The binder covered a mixed surface on the metalloproteinase inhibitor 2-like protein from Veneridae clams: a loop and short helix bearing a glutamate, a hydrophobic patch near the C-terminus, and a stretch rich in arginine. The binder was a 68-residue minibinder with two helices. All structures and outcomes here were computed, so each change in binding is a prediction rather than a measurement.

Target sequence: MYKKVLFCVFYISLFYDVVNSCSCLPMTVPEKYCRADFVMKVRVLSNLKNPSGEQGFDAFYRIKIKGVPWKFNFENDVSDMKRVYTASNSALCGVYLQKRKRYLISGRVDKEAGIMRMNSCLSIAERTRLVRSTKRLKNNPPNCAILTAPDKFLPGPS

Starting binder sequence: SDEELIELYKQNREMYYEAEKPMAILRILKKNGLLSSKGEKNYKYYEVKLSYLKEEGDDIEIEIYERL

A model of the two together, with the target as the first chain:
């Protein structure tokens, strides 16, 4: 009786995690760098803001960009440099950033909306003082031709 | 902070071991001259990915040691 109850709770816990979590293939920091439109240091100025109060992809953090971006494609297409947008919750692959902390962040430019977007699958979101190998990317960018070549060969949605 | 660093190390080791699985097969095929053009691209991808993961793992280990 007790063993069967524990086994059921274990199974429900595993199933619950799958249903409520963002699912994507893990990518290394260099792989995320190569797919990013922007890579920059920021200070996070706010908790996640969601003015609509509804689930979606237009929640945002207020940020201050620190120094020269490591990478910034389509900079002239961005009209709002004070915000980075993400999904409203982790089940939609929203990124969690802590207020008053400094991060190296990356993501894509939505040229039509003029905004910077992040998601947990494709975005770097690292504290800037944690890992030396990440710091080396500033002056030693990865070989993006190699790291992006087999997109069609990896499992996952295409 | 220390908990975050340990979690990063666990993630690094998991990714490393998962990438070693396909690479083990690719190494055998390469040694025997059996890689296709696609296979050569996959081999190079995993070679670079595993090299980075080893480097990152070594750096995280040093960071953990320096905080002791």

The binder's second helix supplied most of the starting interface. Its K38, K44, Y45 and V48 covered the hydrophobic patch formed by target I146, L147, P150, F153 and L154. In the middle, binder Y45 and K49 made polar contacts with target E31, while binder Y52 and L53 gathered around target T28, joined by M15 from the first helix. Farther along, binder E55 and D59 paired with target R136.

The first variant, D59→K, I60→A and E63→K, was expected to be a far weaker binder than the start. Binder D59 had formed a salt bridge with target R136 and a hydrogen bond to the backbone of S133, whereas binder I60 and E63 only grazed target V131 and L130. The variant could not be placed reliably on the target. Bringing two lysines toward an arginine-rich surface probably replaced attraction with repulsion. The starting sequence remained the working design.

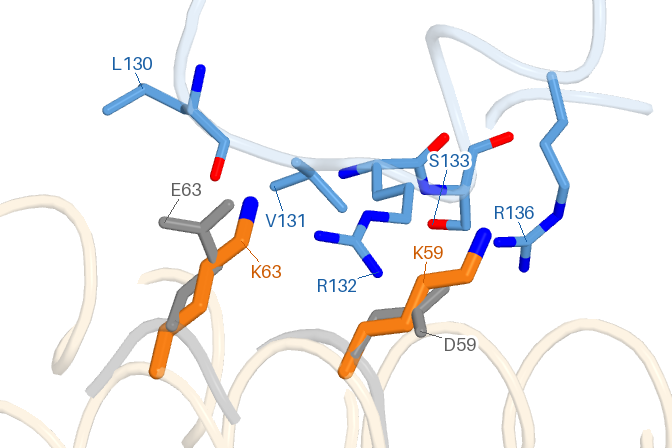
D59→K and E63→K overlaid on the starting pose near target L130, R132, S133 and R136, with old side chains gray, new ones orange and target residues blue. These views use one predicted model apiece and draw its polar contacts as dashes; a bond that most other predictions lack is treated as absent in the text.

E14→S, N42→F and K44→E gave what was expected to be a stronger binder. On the second helix, N42 had only brushed target P150, but the phenylalanine lay against P150, F153 and L154. Binder position 44 kept only a light contact with target I146, and position 14 had no lasting contact before or after. An aromatic ring covering nonpolar surface was the likeliest source of the gain, although it was not tested alone. All three mutations entered the working design.

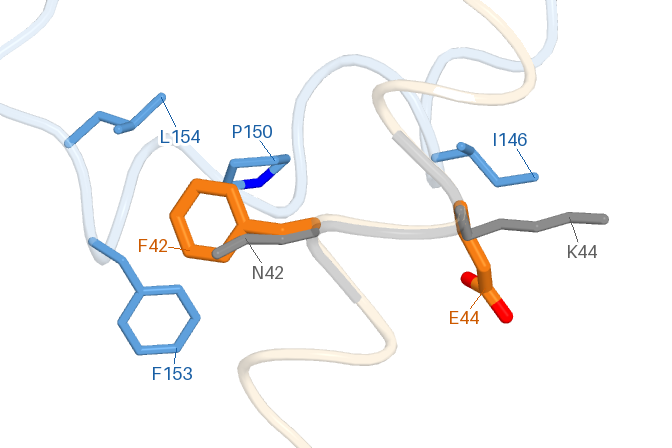
N42→F and K44→E beside target I146, P150, F153 and L154.

With F42→M, Y52→D and I60→M, the prediction was a much weaker binder, and the mutations were dropped. Binder Y52 had rested on target T28, P30 and S133 at the center of the site, F42 on the hydrophobic patch, and I60 on target V131. No dependable bound structure emerged. A short, charged aspartate would poorly fill the space of a tyrosine, and losing the ring at position 42 may have added to the cost.

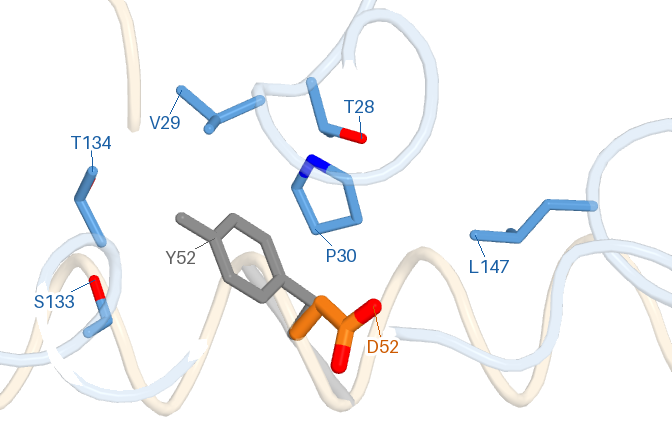
Y52→D superimposed on the working design's pose, among target T28, P30, S133 and L147.

The variant carrying K41→Y, F42→Y and I62→Y was expected to be a weaker binder and was not kept. Binder K41 had skimmed target P150, while Y41 settled against A149 and F153. Its neighbor Y42 retained target P150 and L154 but lost F153, and binder Y62 gained only a glancing contact with target R132. The added ring at 41 may simply have taken F153 from position 42, with little new surface covered.

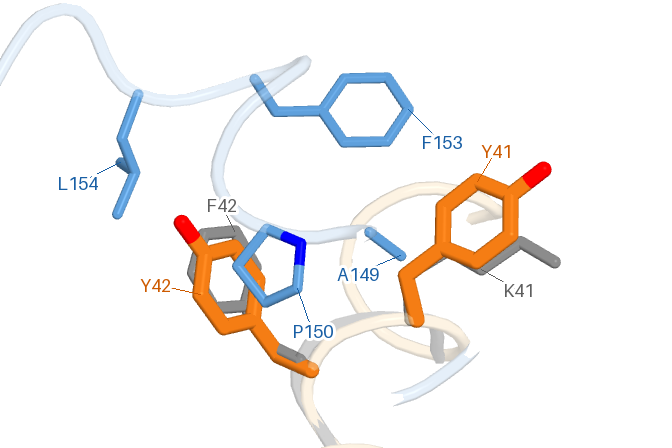
F42→Y and K41→Y with target A149, P150, F153 and L154.

Next came Y16→F, K30→A and L68→Q, which together were expected to make a stronger binder. None of these positions, two in the first helix and one at the binder's C-terminus, held a steady target contact in either form. Elsewhere, binder K41 came to rest on target F153, binder F42 lost target L154, and binder E56 ended up near the like-charged target E126. These shifts did not clearly explain the gain. The three mutations were carried forward with the earlier three.

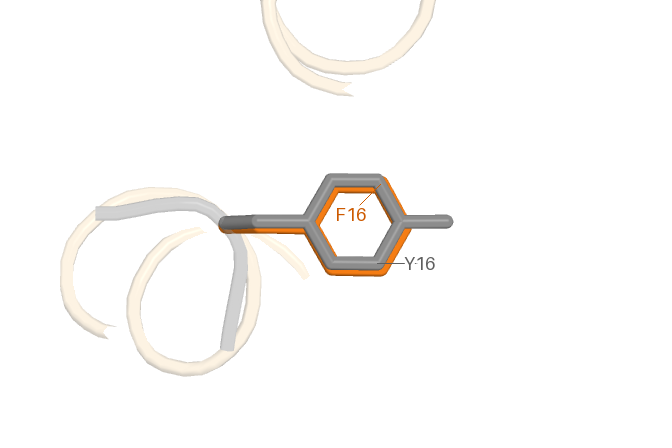
Y16→F in the binder, with no target residue near enough to be drawn.

A far weaker binder was predicted for E44→R, E55→H and R67→F, leaving the working design unchanged. Binder E55 had leaned on target R136 and formed a salt bridge with it. Binder E44 had scarcely reached target I146, and binder R67 had sat near another positive residue, target R129. The variant's position on the target was uncertain. Histidine cannot supply the negative charge of E55, which may have outweighed any relief from removing R67.

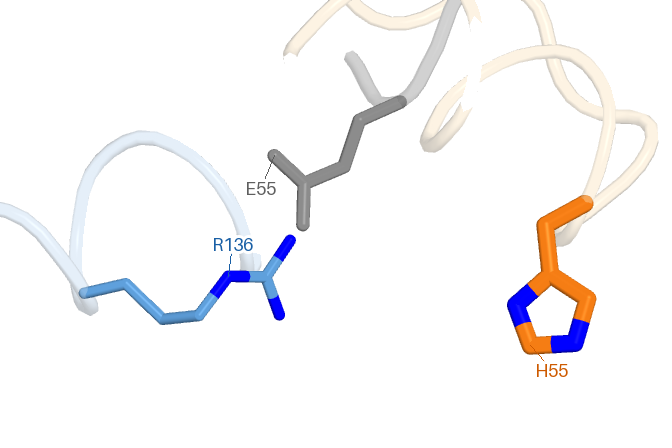
E55→H opposite target R136, laid onto the working design's pose.

K38→M, Y45→F and V48→W were expected to yield a much weaker binder and were set aside. Binder K38 had contacted target F153, binder Y45 had hydrogen-bonded to target E31, and binder V48 had fitted against target I146 and L147. The new contacts could not be assigned with confidence. Phenylalanine lacks the hydroxyl needed for that hydrogen bond, and tryptophan may have been too bulky for the valine's place.

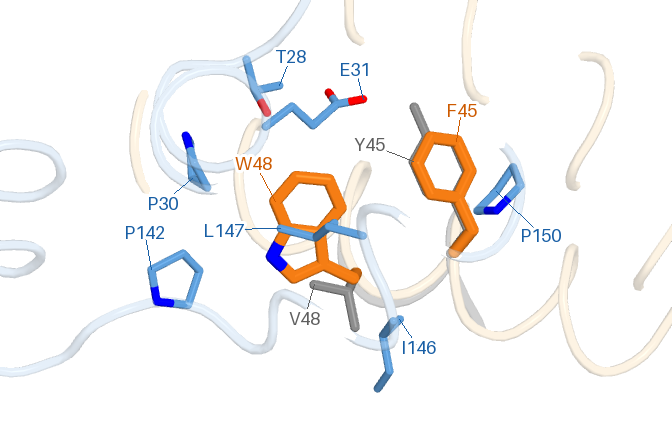
Y45→F and V48→W on the working design's pose, near target E31, I146, L147 and P150.

Combining M15→N, K38→L and F42→H produced a design expected to be a far weaker binder, so it was discarded. Binder M15 had stretched across target P26, M27 and T28, but asparagine hardly reached P26. Binder H42 likewise kept only a faint contact with target P150 and lost F153, while binder L38 still met F153 as the lysine had. Polar replacements appeared to have thinned the packing at two separate parts of the site.

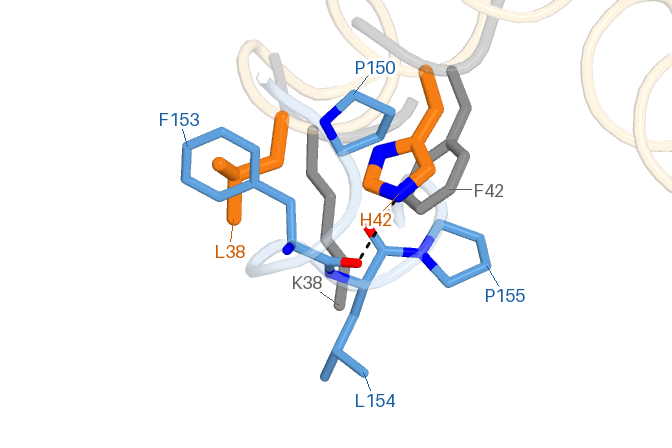
F42→H and K38→L next to target P150, F153 and L154.

The R13→K, F42→Y and E44→K variant was expected to be a weaker binder than the working design, which stayed in place. Binder position 13 still had no steady contact, and position 44 still only grazed target I146. Binder Y42 kept target P150 and F153 and added L154, so the contacts did not account for the loss. A hydroxyl on a nonpolar patch, or the reversed charge at 44, could have been responsible.

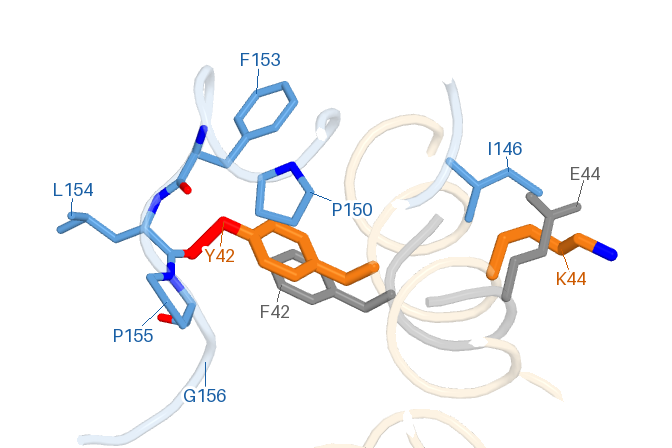
F42→Y and E44→K alongside target I146, P150, F153 and L154.

For K41→R, E56→Q and D59→E, the expectation was again a weaker binder, and none was adopted. Binder E59 preserved the aspartate's interactions and added packing and another hydrogen bond to target S133, while binder Q56 removed the like-charge pairing with target E126. However, binder R41 gave up target F153 for a slight touch on A149, and binder E55 and I60 lost their packing against target R136 and V131. The longer acid may have won its contacts at its neighbors' expense.

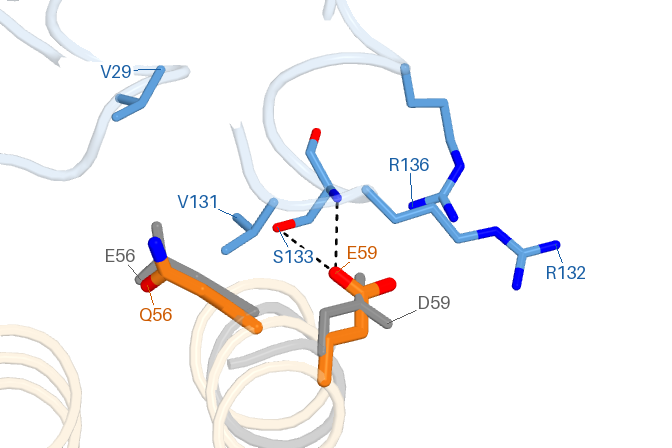
D59→E and E56→Q facing target V131, R132, S133 and R136.

Y45→R, V48→F and D59→Q were expected to make a much weaker binder and went no further. The original residues had spanned the site, contacting target E31, the I146 and L147 pair, and R136, respectively. No trustworthy binding arrangement was found for the variant. Plausible causes included a charge beside the hydrophobic patch, crowding by the larger residue at 48, and the loss of a salt bridge at 59.

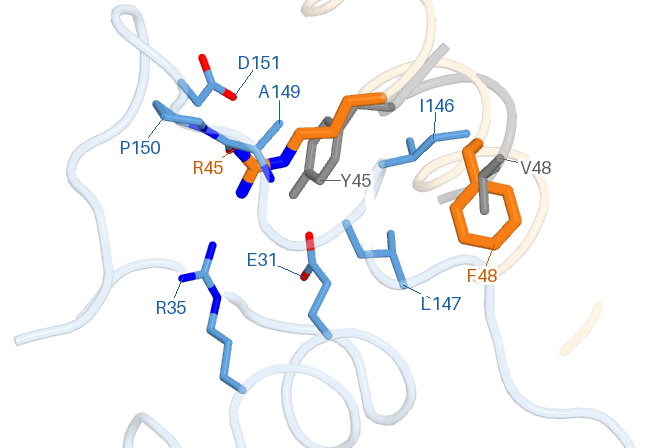
Y45→R and V48→F with target E31, R35, I146, L147 and P150.

After L5→I, F42→Y and K49→M, the design was expected to be a far weaker binder and was rejected. Binder K49 had lain along target T28 and formed a salt bridge with E31. Binder F42 had covered target P150 and F153, and binder L5 had only brushed target V131. The variant had no well-defined placement. Methionine resembles the nonpolar stem of lysine but lacks its charge, which may explain why this loss exceeded those of the earlier Y42 variants.

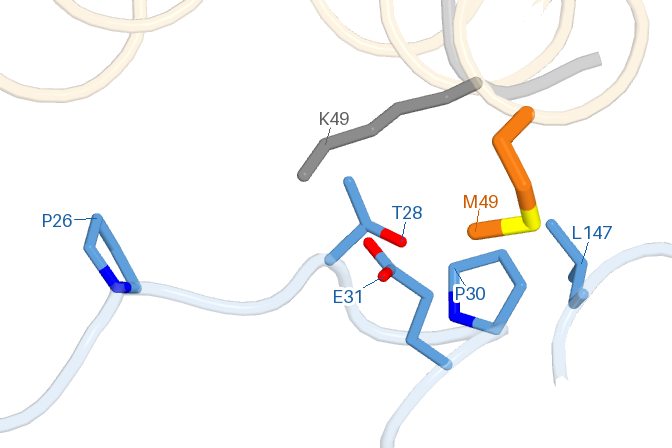
K49→M overlaid on the working design's pose, by target P26, T28, P30 and E31.

A much weaker binder was also expected from M15→Y, E44→K and V48→A, which were not retained. Binder Y15 held target P26 but lost M27 and T28, and binder A48 only just reached target I146 and L147. Position 44 remained marginal. Binder K49 gained a hydrogen bond to the backbone of target P26, apparently without making up the difference. The rigid ring probably followed the target loop less well than methionine, and alanine seemed too small to replace valine.

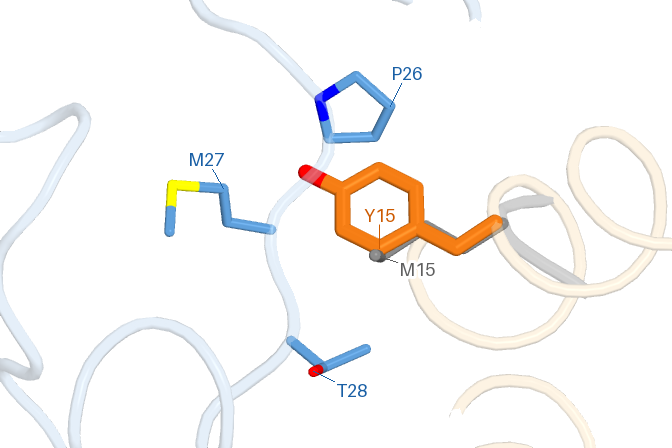
M15→Y against target P26, M27 and T28.

The set K49→H, L53→I and R67→K was expected to be a far weaker binder, and the working design stood. Binder K49 and L53 had both rested on target T28, with the lysine also pairing with E31, while binder R67 lay near target R129. The modelled complex was too uncertain to read. A shorter, mostly neutral histidine would be unlikely to keep the salt bridge, and the branching of isoleucine may have altered the fit beside it.

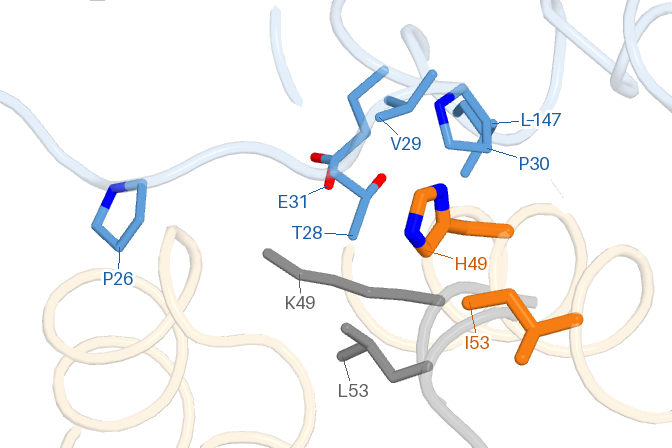
K49→H and L53→I placed on the working design's pose, near target T28, P30 and E31.

Introducing L5→I, M15→F and L53→Q gave a predicted much weaker binder, which was not pursued. Binder M15 and L53 had converged on target T28 from different helices, whereas binder L5 had made only a passing contact with target V131. No reliable pose was obtained. Stiffening one of the two nonpolar side chains and making the other polar may have disrupted their shared hold on the loop.

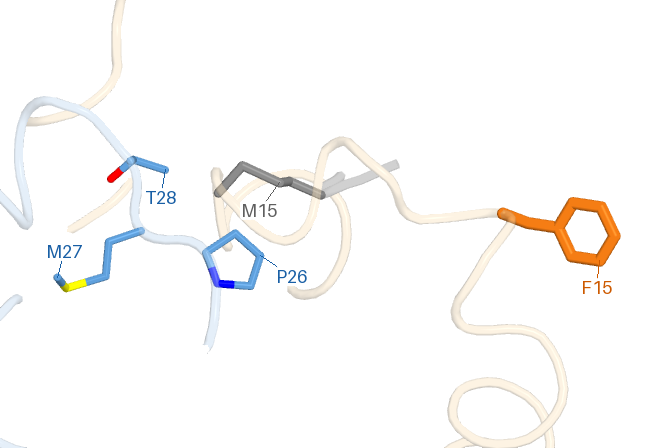
M15→F superimposed on the working design's pose, with target P26, M27 and T28.

With Y45→A, Y52→F and D59→R, the design was expected to be a far weaker binder and was left behind. Binder Y45 had engaged target E31, L147 and P150, binder Y52 had covered target T28, P30 and S133, and binder D59 had paired with target R136. The variant found no convincing position. Removing the ring at 45 and setting arginine against arginine were both likely costs, so little could be concluded about the hydroxyl of Y52.

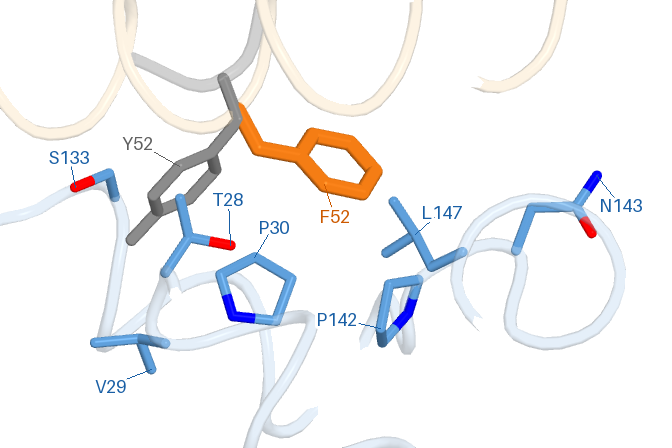
Y52→F laid onto the working design's pose, amid target T28, P30, S133 and L147.

The best design overall carried E14→S, Y16→F, K30→A, N42→F, K44→E and L68→Q. It was expected to be a far stronger binder than the start, and its interface was predicted with confidence.

Final binder sequence: SDEELIELYKQNRSMFYEAEKPMAILRILAKNGLLSSKGEKFYEYYEVKLSYLKEEGDDIEIEIYERQ

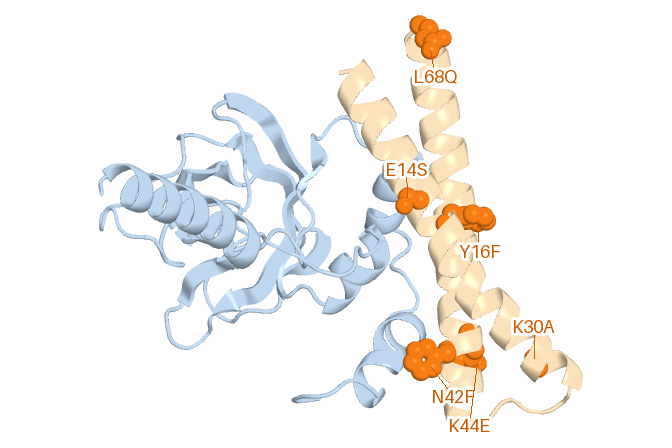
The whole final complex, with the target pale blue, the binder pale orange and side chains that differ from the start shown as orange spheres.

The predictions favored a binder that matched each part of this surface, though mutations always came in threes and individual roles remained inferences. Over the target's hydrophobic patch, they favored phenylalanine at binder position 42 and a medium-sized nonpolar residue such as valine at 48. At the center, they favored binder Y45 and K49 as hydrogen-bond and charge partners for target E31, with flexible M15, aromatic Y52 and nonpolar L53 around target T28. Opposite target R136, they favored the binder's acidic E55 and D59. Changes to avoid, on the same evidence, were positive charge at binder position 59, loss of charge at 49, 55 or 59, more polar residues at 42, much larger or smaller ones at 48, rings or short polar side chains at 15, and removal of the tyrosines at 45 and 52.